The target was a glutaredoxin domain-containing protein from Albugo.

Target sequence: MSKEFVENEIKVNPVVVFSKSYCPFCTKTKSLLAKHSAKHKVIELDLVQDGEAIQATLHEMTGQNTVPNIFIGGQFVGGNSDLQKLEKEGVLVEKLKACGAI

Starting antibody Fv, with heavy and light chains each numbered sequentially: VH: QVQLQESGPGLVKPSETLSLTCTVSGGSRSGLSASWIRQPPGKGLEWIGYISHKGKPNYNPSLKSRVTISVDTAKNQFSLNLNSVTAADTAVYYCARDFDNEDESEEEVAILMVWGQGTPVTVSS VL: DIVMTQSPLSLPVTPGEPASMSCRSSQSLVDDDDDDLLDWYLQKPGQSPQLLIYLADVPFSGVSDRFSGSGSGTNFTLKISRVEAEDVGVYYCMQSLQLPPTFGPGTKVDIK

The predicted pose of the binder on its target:
């Protein structure tokens, strides 16, 4: 059930951020994506009924049990530090364009 | 919302052990972690230690020889024991909870998002 | 230990006017992700501290937009755009880059 939800969200959205509304690293991720005007969907795991189950499913799928948990173009990116690294290396814009987020 | 409440005796005799409990209620069912902080009367804040959701403690080196922090996940409780107290240990003691992002390194220091009300402790004969 | 200092230690304010206070660290607070691990807390009279700003410039959830943080490295500033009576209290900065986390001595904000 949670796996079907996660797989569908990743499929239909160019960028998906699995987040918690109070998490500072999630805030940094959202700000970086907004800086690029990137289309992205945020799922606040602390505000949805199945948030714990979704997070456990993400852990099984990716090996990461933390937020933010980020997908771009259907591909797992990792967390905020991974996203910031893509920005510092100058490849984030290419990835966002490739999936139609910008 | 997550709530924290400290409890324990308000008066402790010198050379004895100060023992406090922090009870966590509300919020999501994420892993449990917390810091203990103290504030002597009219003075600033001193971080005592932290225990991660995996149960590994990290202590302020200045207190490490006298402090033990533990967690009881079944009761949603954190405990502080400070041995061999003196008048210098008189303070208000707080527990505070960090973010629920628990794959961080065991040495990472958390942002103190939620604080308890604090419990005053006096060390006196 | 990283030593944190704050100035002024006492800051009398008039409601409706801006206020500013600073925090300095004995060494850089920049981590490997180029984030400044500096947080601001307010302790109102008779209350426990509450988080205002984290990562130097990010407001915590529910904190008034009158509060803003800035600075990098070793020099940080907290600003209140329009002081209200409820802003009275002691403002502490804290570094979380190295164990043990350490607090500044506080800036006490009082109404003139």
């Amino acid at each position: 059930m949670s796996k079907e939800f996660v797989e569908n969200e990743i499929k239909v959205n160019p960028v998906v951020v699995f987040s918690k509304s109070y998490c500072p690293f999630c805030t940094k991720t959202k700000s970086l994506l907004a800086k690029h005007s990137a289309k992205h969907k945020v799922i606040e795991l602390d505000l949805v009924q199945d948030g714990e189950a979704i997070q456990a499913t993400l852990h099984e799928m990716t090996g990461q049990n933390t937020v933010p948990n980020i997908f771009i173009g259907g591909q797992f990116v990792g967390g905020n530090s991974d996203l910031q690294k893509l920005e510092k290396e100058g490849v984030l814009v290419e990835k966002l364009k490739a999936c139609g987020a910008i | 919302q997550v709530q924290l409440q400290e409890s324990g005796p308000g008066l402790v005799k010198p050379s004895e052990t100060l023992s406090l409990t922090c009870t966590v209620s509300g919020g999501s069912r994420s892993g449990l972690s917390a810091s203990w902080i103290r504030q002597p009367p009219g003075k600033g804040l001193e971080w005592i230690g932290y225990i991660s959701h995996k149960g590994k403690p990290n202590y302020n080196p200045s207190l490490k020889s006298r402090v033990t922090i533990s967690v009881d996940t079944a009761k949603n409780q954190f405990s502080l024991n400070l041995n061999s107290v003196t008048a210098a240990d008189t303070a208000v003691y707080y527990c505070a909870r960090d973010f629920d992002n628990e794959d961080e390194s065991e040495e990472e220091v958390a942002i103190l998002m939620v604080w308890g009300q604090g419990t005053p402790v006096t060390v006196s004969s | 230990d990283i030593v944190m200092t704050q100035s002024p230690l006492s800051l009398p304010v008039t409601p409706g006017e801006p206020a500013s206070m600073s925090c300095r660290s004995s060494q850089s607070l920049v981590d490997d992700d180029d984030d400044d691990l500096l947080d601001w807390y307010l302790q109102k009279p008779g209350q426990s501290p509450q988080l205002l700003i984290y990562l130097a410039d990010v407001p915590f959830s529910g904190v008034s937009d009158r509060f803003s943080g800035s600075g990098s490295g070793t020099n940080f500033t907290l600003k209140i755009s329009r002081v209200e009576a409820e802003d009275v209290g002691v403002y502490y900065c804290m570094q979380s880059l190295q164990l043990p986390p350490t607090f500044g001595p506080g800036t006490k904000v009082d109404i003139k």

All structures and effects on binding described here come from computation, not from measurement.

## Design 1: light L55E

With light L55E, the design ranked worse than the starting antibody. The CDR-L2 leucine had rested against target K28. Glutamate might pair with a lysine, but it could not be placed reliably, suggesting that nonpolar contact mattered more here than opposite charge.

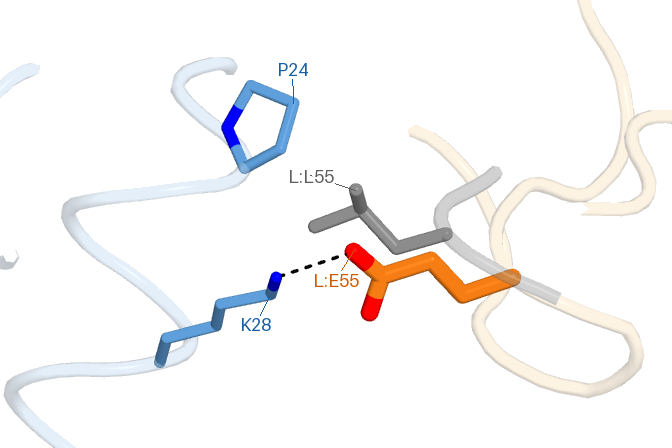
Light L55E near target P24 and K28, with the old side chain gray, the new one orange and target residues blue. Each close-up shows one of several predicted models, with close polar atoms joined by dashes; the text goes by what most predictions agree on, which may be fewer bonds.

## Design 2: light D34Y

Light D34Y left the ranking essentially unchanged and was not kept. In CDR-L1, the aspartate had lain against target K88. The tyrosine's position was uncertain, so it was unclear whether its ring replaced that contact.

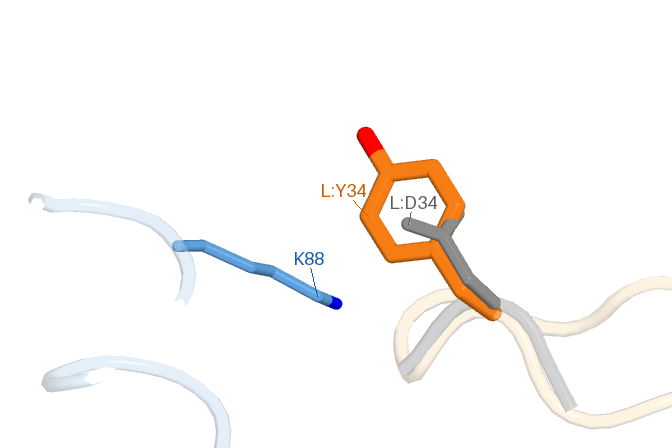
Light D34Y beside target K88, with the variant overlaid on the earlier pose.

## Design 3: light Y54H

The modelled interface improved with light Y54H, which became the working design. This framework tyrosine had leaned on target P24 and hydrogen-bonded to target T27. Histidine kept the proline contact but lost the hydrogen bond, and the antibody settled differently on the target. The smaller ring may have allowed a fit worth more than that bond.

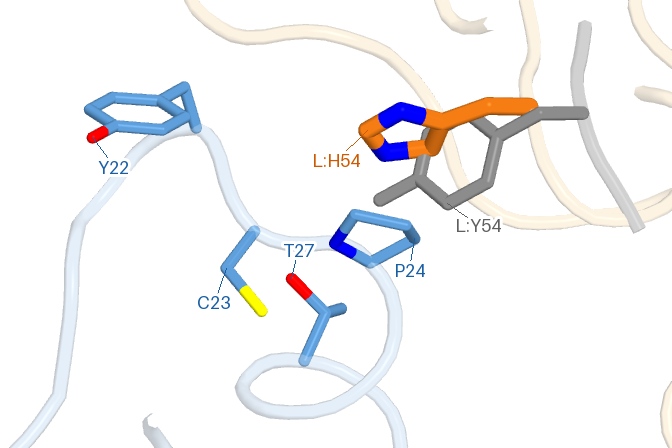
Light Y54H with target Y22, C23, P24 and T27.

## Design 4: light L99R

Light L99R ranked about level with the working design and was set aside. Neither leucine nor arginine at this CDR-L3 position touched the target consistently, so the new charge apparently had no partner.

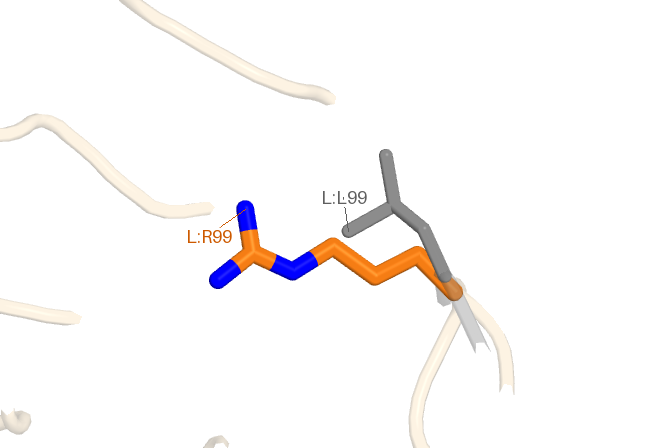
Light L99R, with no target residue near enough to show.

## Design 5: light F60K

Substituting light F60K made the modelled interface deteriorate. The CDR-L2 phenylalanine had sat against target Y22, whereas the model could not settle on an arrangement for lysine. A flexible, charged chain was probably a poor replacement for one aromatic ring meeting another.

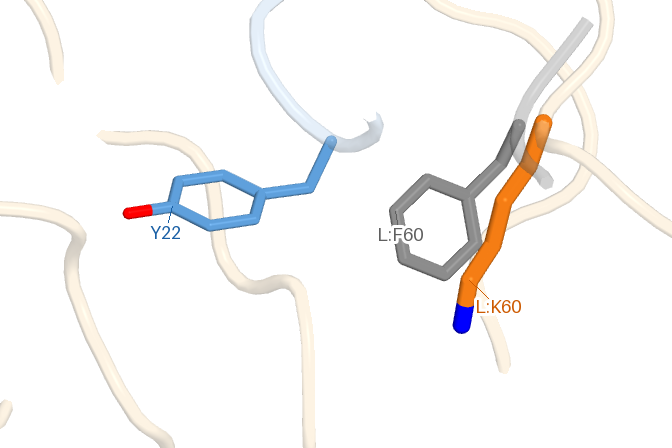
Light F60K by target Y22, with the variant superimposed on the earlier pose.

## Design 6: heavy S30G

Heavy S30G made no appreciable difference to the ranking and was not adopted. The CDR-H1 serine had no persistent partner on the target, and glycine only grazed target K20 and E52. Removing the side chain seemed to cost and offer little.

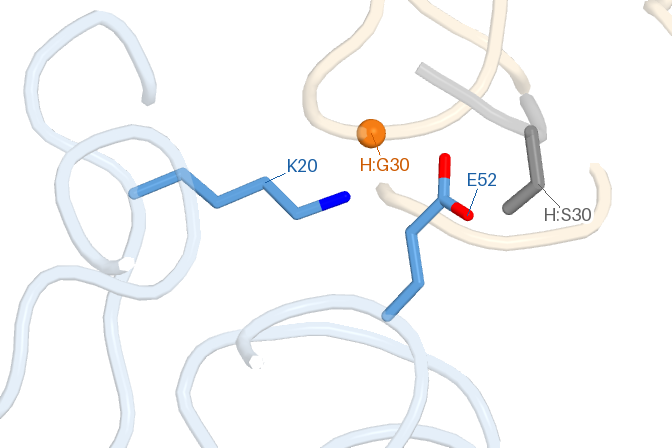
Heavy S30G near target K20 and E52, with the old binder overlaid on the new pose.

## Design 7: light L55V

The design carrying light L55V ranked worse. In the working design, this leucine nestled against target P24, F25 and K28. Valine, also nonpolar but shorter and branched nearer the backbone, gave no dependable placement. Together with the glutamate result, this suggested that the site needed leucine's reach and shape as well as its hydrophobicity.

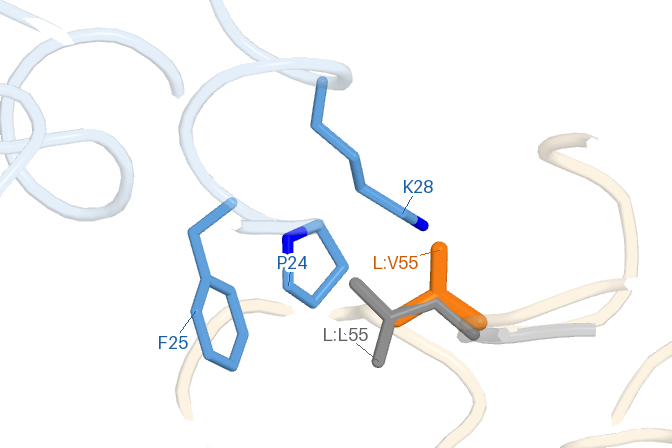
Light L55V with target P24, F25 and K28, the variant set onto the earlier pose.

## Design 8: heavy M113R

Heavy M113R caused a large deterioration of the modelled interface. The CDR-H3 methionine had pressed against target Y22, and the arginine's contacts could not be established. Arginine can stack on aromatic rings, but its charge is costly to shield from water, which may have counted against it here.

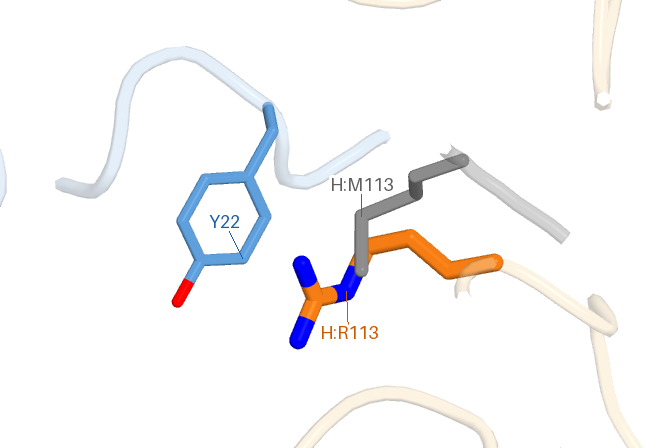
Heavy M113R beside target Y22.

## Design 9: light D31S

With light D31S, the design ranked far better and became the working design, now carrying light Y54H/D31S. Neither residue at this CDR-L1 position engaged the target consistently. Elsewhere, heavy E106 gained contact with target N80, while heavy V109 lost contact with target F25. These changes did not clearly explain so large a gain. Removing one charge from a run of aspartates may have eased repulsion within the antibody and helped its loops settle.

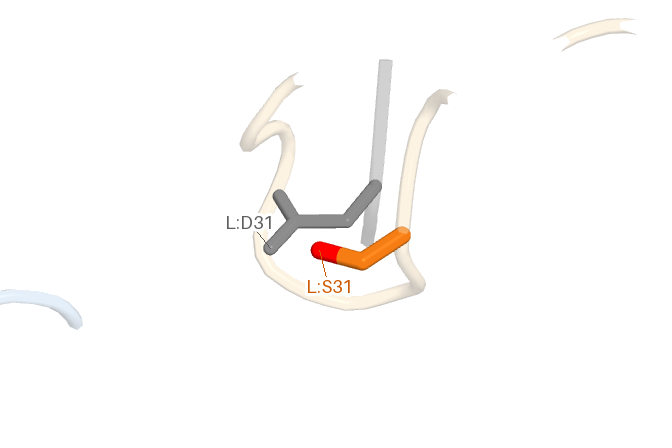
Light D31S, with no target residue within drawing range.

## Design 10: heavy S28K

The modelled interface held about steady with heavy S28K, which was not carried forward. Like the serine before it, this CDR-H1 lysine formed no lasting contact with the target, so the added charge apparently went unused.

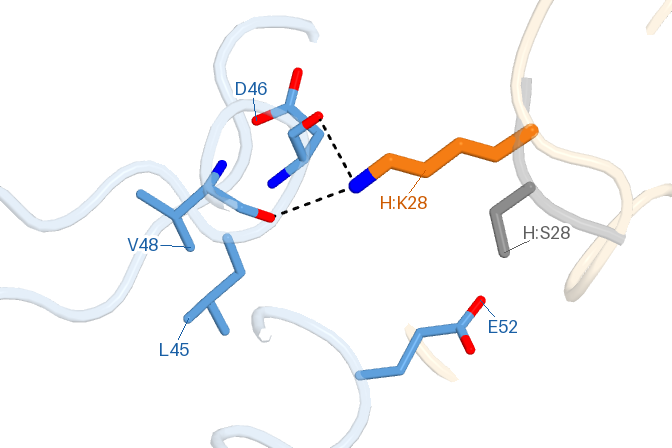
Heavy S28K with target L45, D46, V48 and E52.

## Design 11: heavy E102L

Heavy E102L ranked far worse. The CDR-H3 glutamate had made a backbone hydrogen bond with target N65, while leucine merely brushed target C23 and T66. The antibody moved, and light S61 met target Y22, but heavy D103 lost its backbone hydrogen bond with target Q55 and heavy E104 lost its packing and salt bridge with target K20. A nonpolar side chain thus seemed to unsettle the surrounding polar stretch of the loop.

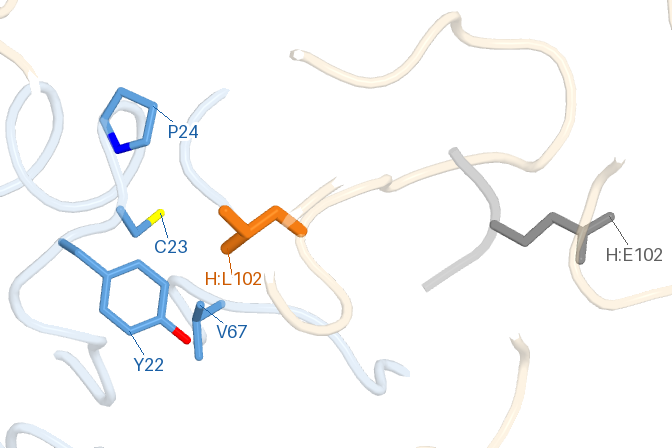
Heavy E102L with target Y22, C23, P24 and V67, the old binder superimposed on the new pose.

## Design 12: heavy E107S

The modelled interface deteriorated sharply with heavy E107S. This CDR-H3 glutamate had lain against target F25, a contact that the short serine did not maintain. The binding orientation changed, heavy E102 and D103 lost their backbone hydrogen bonds with target N65 and Q55, and heavy E104 came away from target K20. The longer side chain may have braced the loop against the ring.

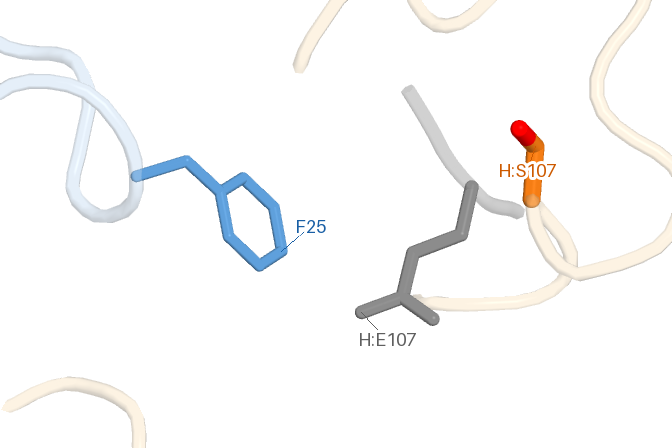
Heavy E107S next to target F25.

## Design 13: heavy E106D

Heavy E106D ranked worse despite preserving the charge. From CDR-H3, glutamate had hydrogen-bonded to the backbone of target N80 and S81, rested against N80 and formed a further hydrogen bond with S81. Aspartate held on to S81 but lost N80, probably because it was one carbon shorter. New contacts from heavy S105 and V109 to target F25 did not make up the difference.

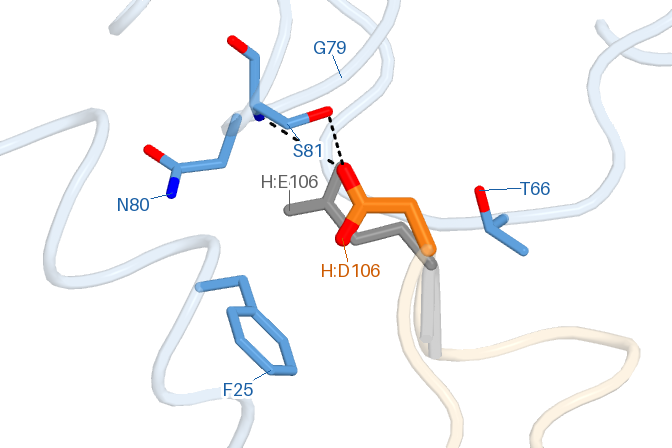
Heavy E106D with target F25, T66, G79, N80 and S81.

## Design 14: heavy F99L

On substituting heavy F99L, the design ranked far worse. This CDR-H3 phenylalanine had spanned target Y22, C23, P24 and F25, and no trustworthy arrangement emerged for leucine. The patch appeared to need a broad, flat ring, which a smaller aliphatic side chain could not imitate.

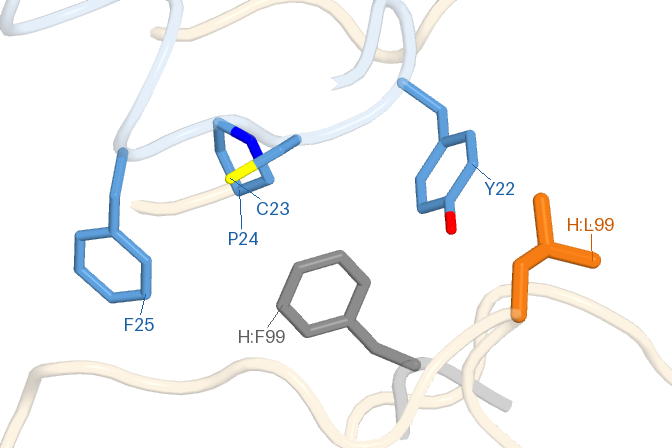
Heavy F99L with target Y22, C23, P24 and F25.

## Design 15: light D34E

Light D34E made the modelled interface deteriorate. In the working design, the aspartate formed a salt bridge with target K88, and glutamate formed it too, so the contacts did not explain the decline. Since tyrosine had been tolerated here in an earlier background, extra size alone was not a convincing reason either.

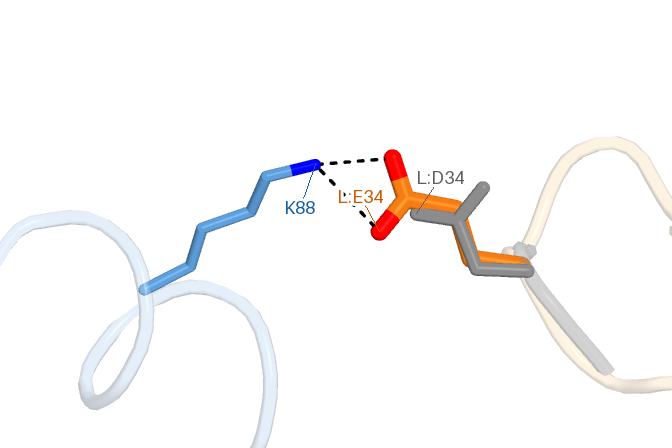
Light D34E beside target K88.

## Design 16: light F60I

The design with light F60I ranked far worse. By now the phenylalanine made only glancing contact with target Y22, and isoleucine's placement was uncertain. So light a contact hardly accounted for the drop. As both lysine and isoleucine fared poorly, the ring may also have supported the shape of CDR-L2 or its neighbours.

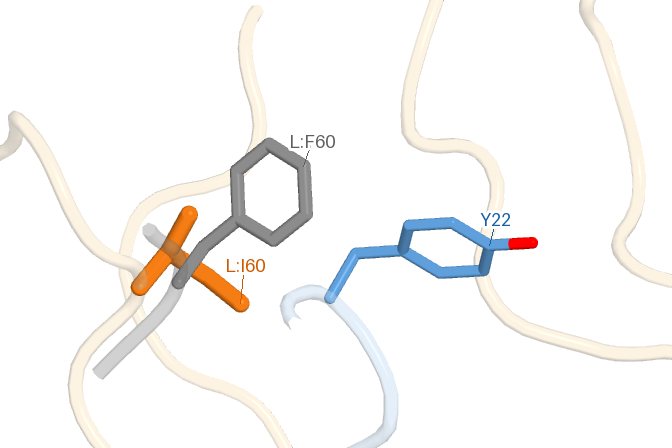
Light F60I near target Y22, with the variant overlaid on the earlier pose.

## Design 17: heavy E106S

A large deterioration of the modelled interface followed heavy E106S. Serine kept none of glutamate's contacts with target N80 and S81, and heavy E102 also lost its backbone hydrogen bond with target N65. N80 and S81 began a helix, where exposed backbone NH groups often welcome a carboxylate. That would fit both substitutions: aspartate supplied the charge with less reach, and serine supplied neither.

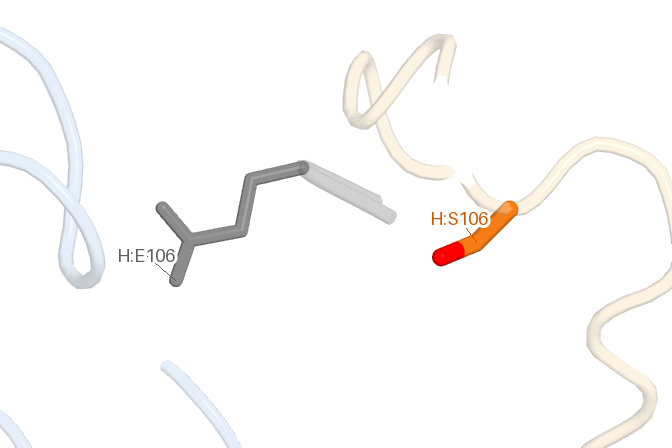
Heavy E106S, with the old binder set onto the new pose and no target residue close enough to show.

## Design 18: light V58S

Light V58S ranked far worse. The CDR-L2 valine had fitted against target P24, T27 and K28, whereas serine only skimmed K28, and the salt bridge from light D35 to that lysine disappeared. Heavy R29 gained contacts with target D46 and Q49, and heavy S30 hydrogen-bonded to target Y22, without offsetting the loss. Valine's nonpolar bulk probably helped seat the light chain on this helix.

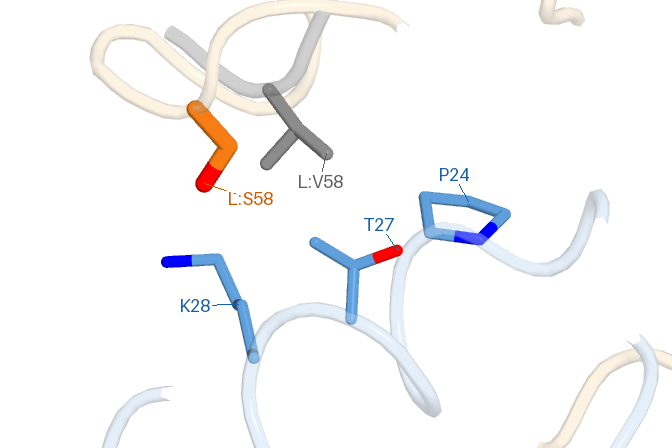
Light V58S with target P24, T27 and K28.

## What the predictions favored

The best design overall carried light Y54H/D31S. It ranked far better than the start, and its interface was predicted with moderate confidence.

Final sequence: VH: QVQLQESGPGLVKPSETLSLTCTVSGGSRSGLSASWIRQPPGKGLEWIGYISHKGKPNYNPSLKSRVTISVDTAKNQFSLNLNSVTAADTAVYYCARDFDNEDESEEEVAILMVWGQGTPVTVSS VL: DIVMTQSPLSLPVTPGEPASMSCRSSQSLVSDDDDDLLDWYLQKPGQSPQLLIHLADVPFSGVSDRFSGSGSGTNFTLKISRVEAEDVGVYYCMQSLQLPPTFGPGTKVDIK

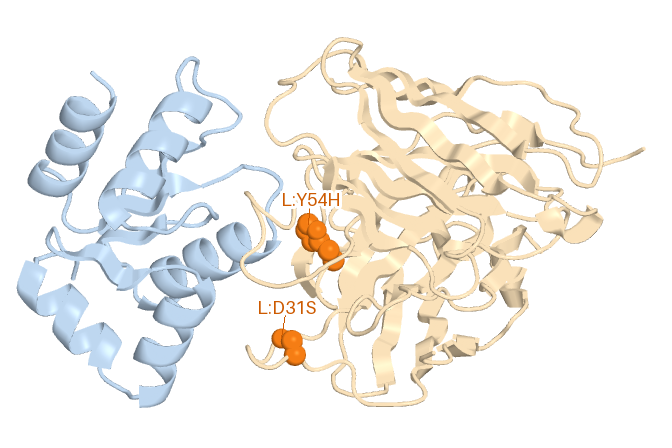
The final complex, with the target pale blue, the binder pale orange and side chains that differ from the start as orange spheres.

The predictions favored close, largely nonpolar coverage of target Y22 to K28. This called for an aromatic ring at heavy 99, methionine over arginine at heavy 113, leucine at light 55 and valine at light 58. Histidine was preferred to tyrosine beside target P24 at light 54, and phenylalanine was preferred at light 60 despite its marginal contact.

Around that patch, they favored an acidic CDR-H3 with long side chains: heavy E106 reaching target N80 and S81, heavy E107 against target F25, and heavy E102 bonding with target N65, which appeared to help keep heavy D103 and E104 at target Q55 and K20. Light D34 and D35 paired with target K88 and K28, while serine was preferred to aspartate at light 31, away from direct contact.

The changes to avoid were shortening the contacting glutamates, replacing heavy E102 with leucine, and making the nonpolar contacts smaller or charged. Even the conservative swaps of leucine to valine and between aspartate and glutamate ranked worse, while the substitutions tried at the peripheral heavy 28, heavy 30 and light 99 offered no predicted gain.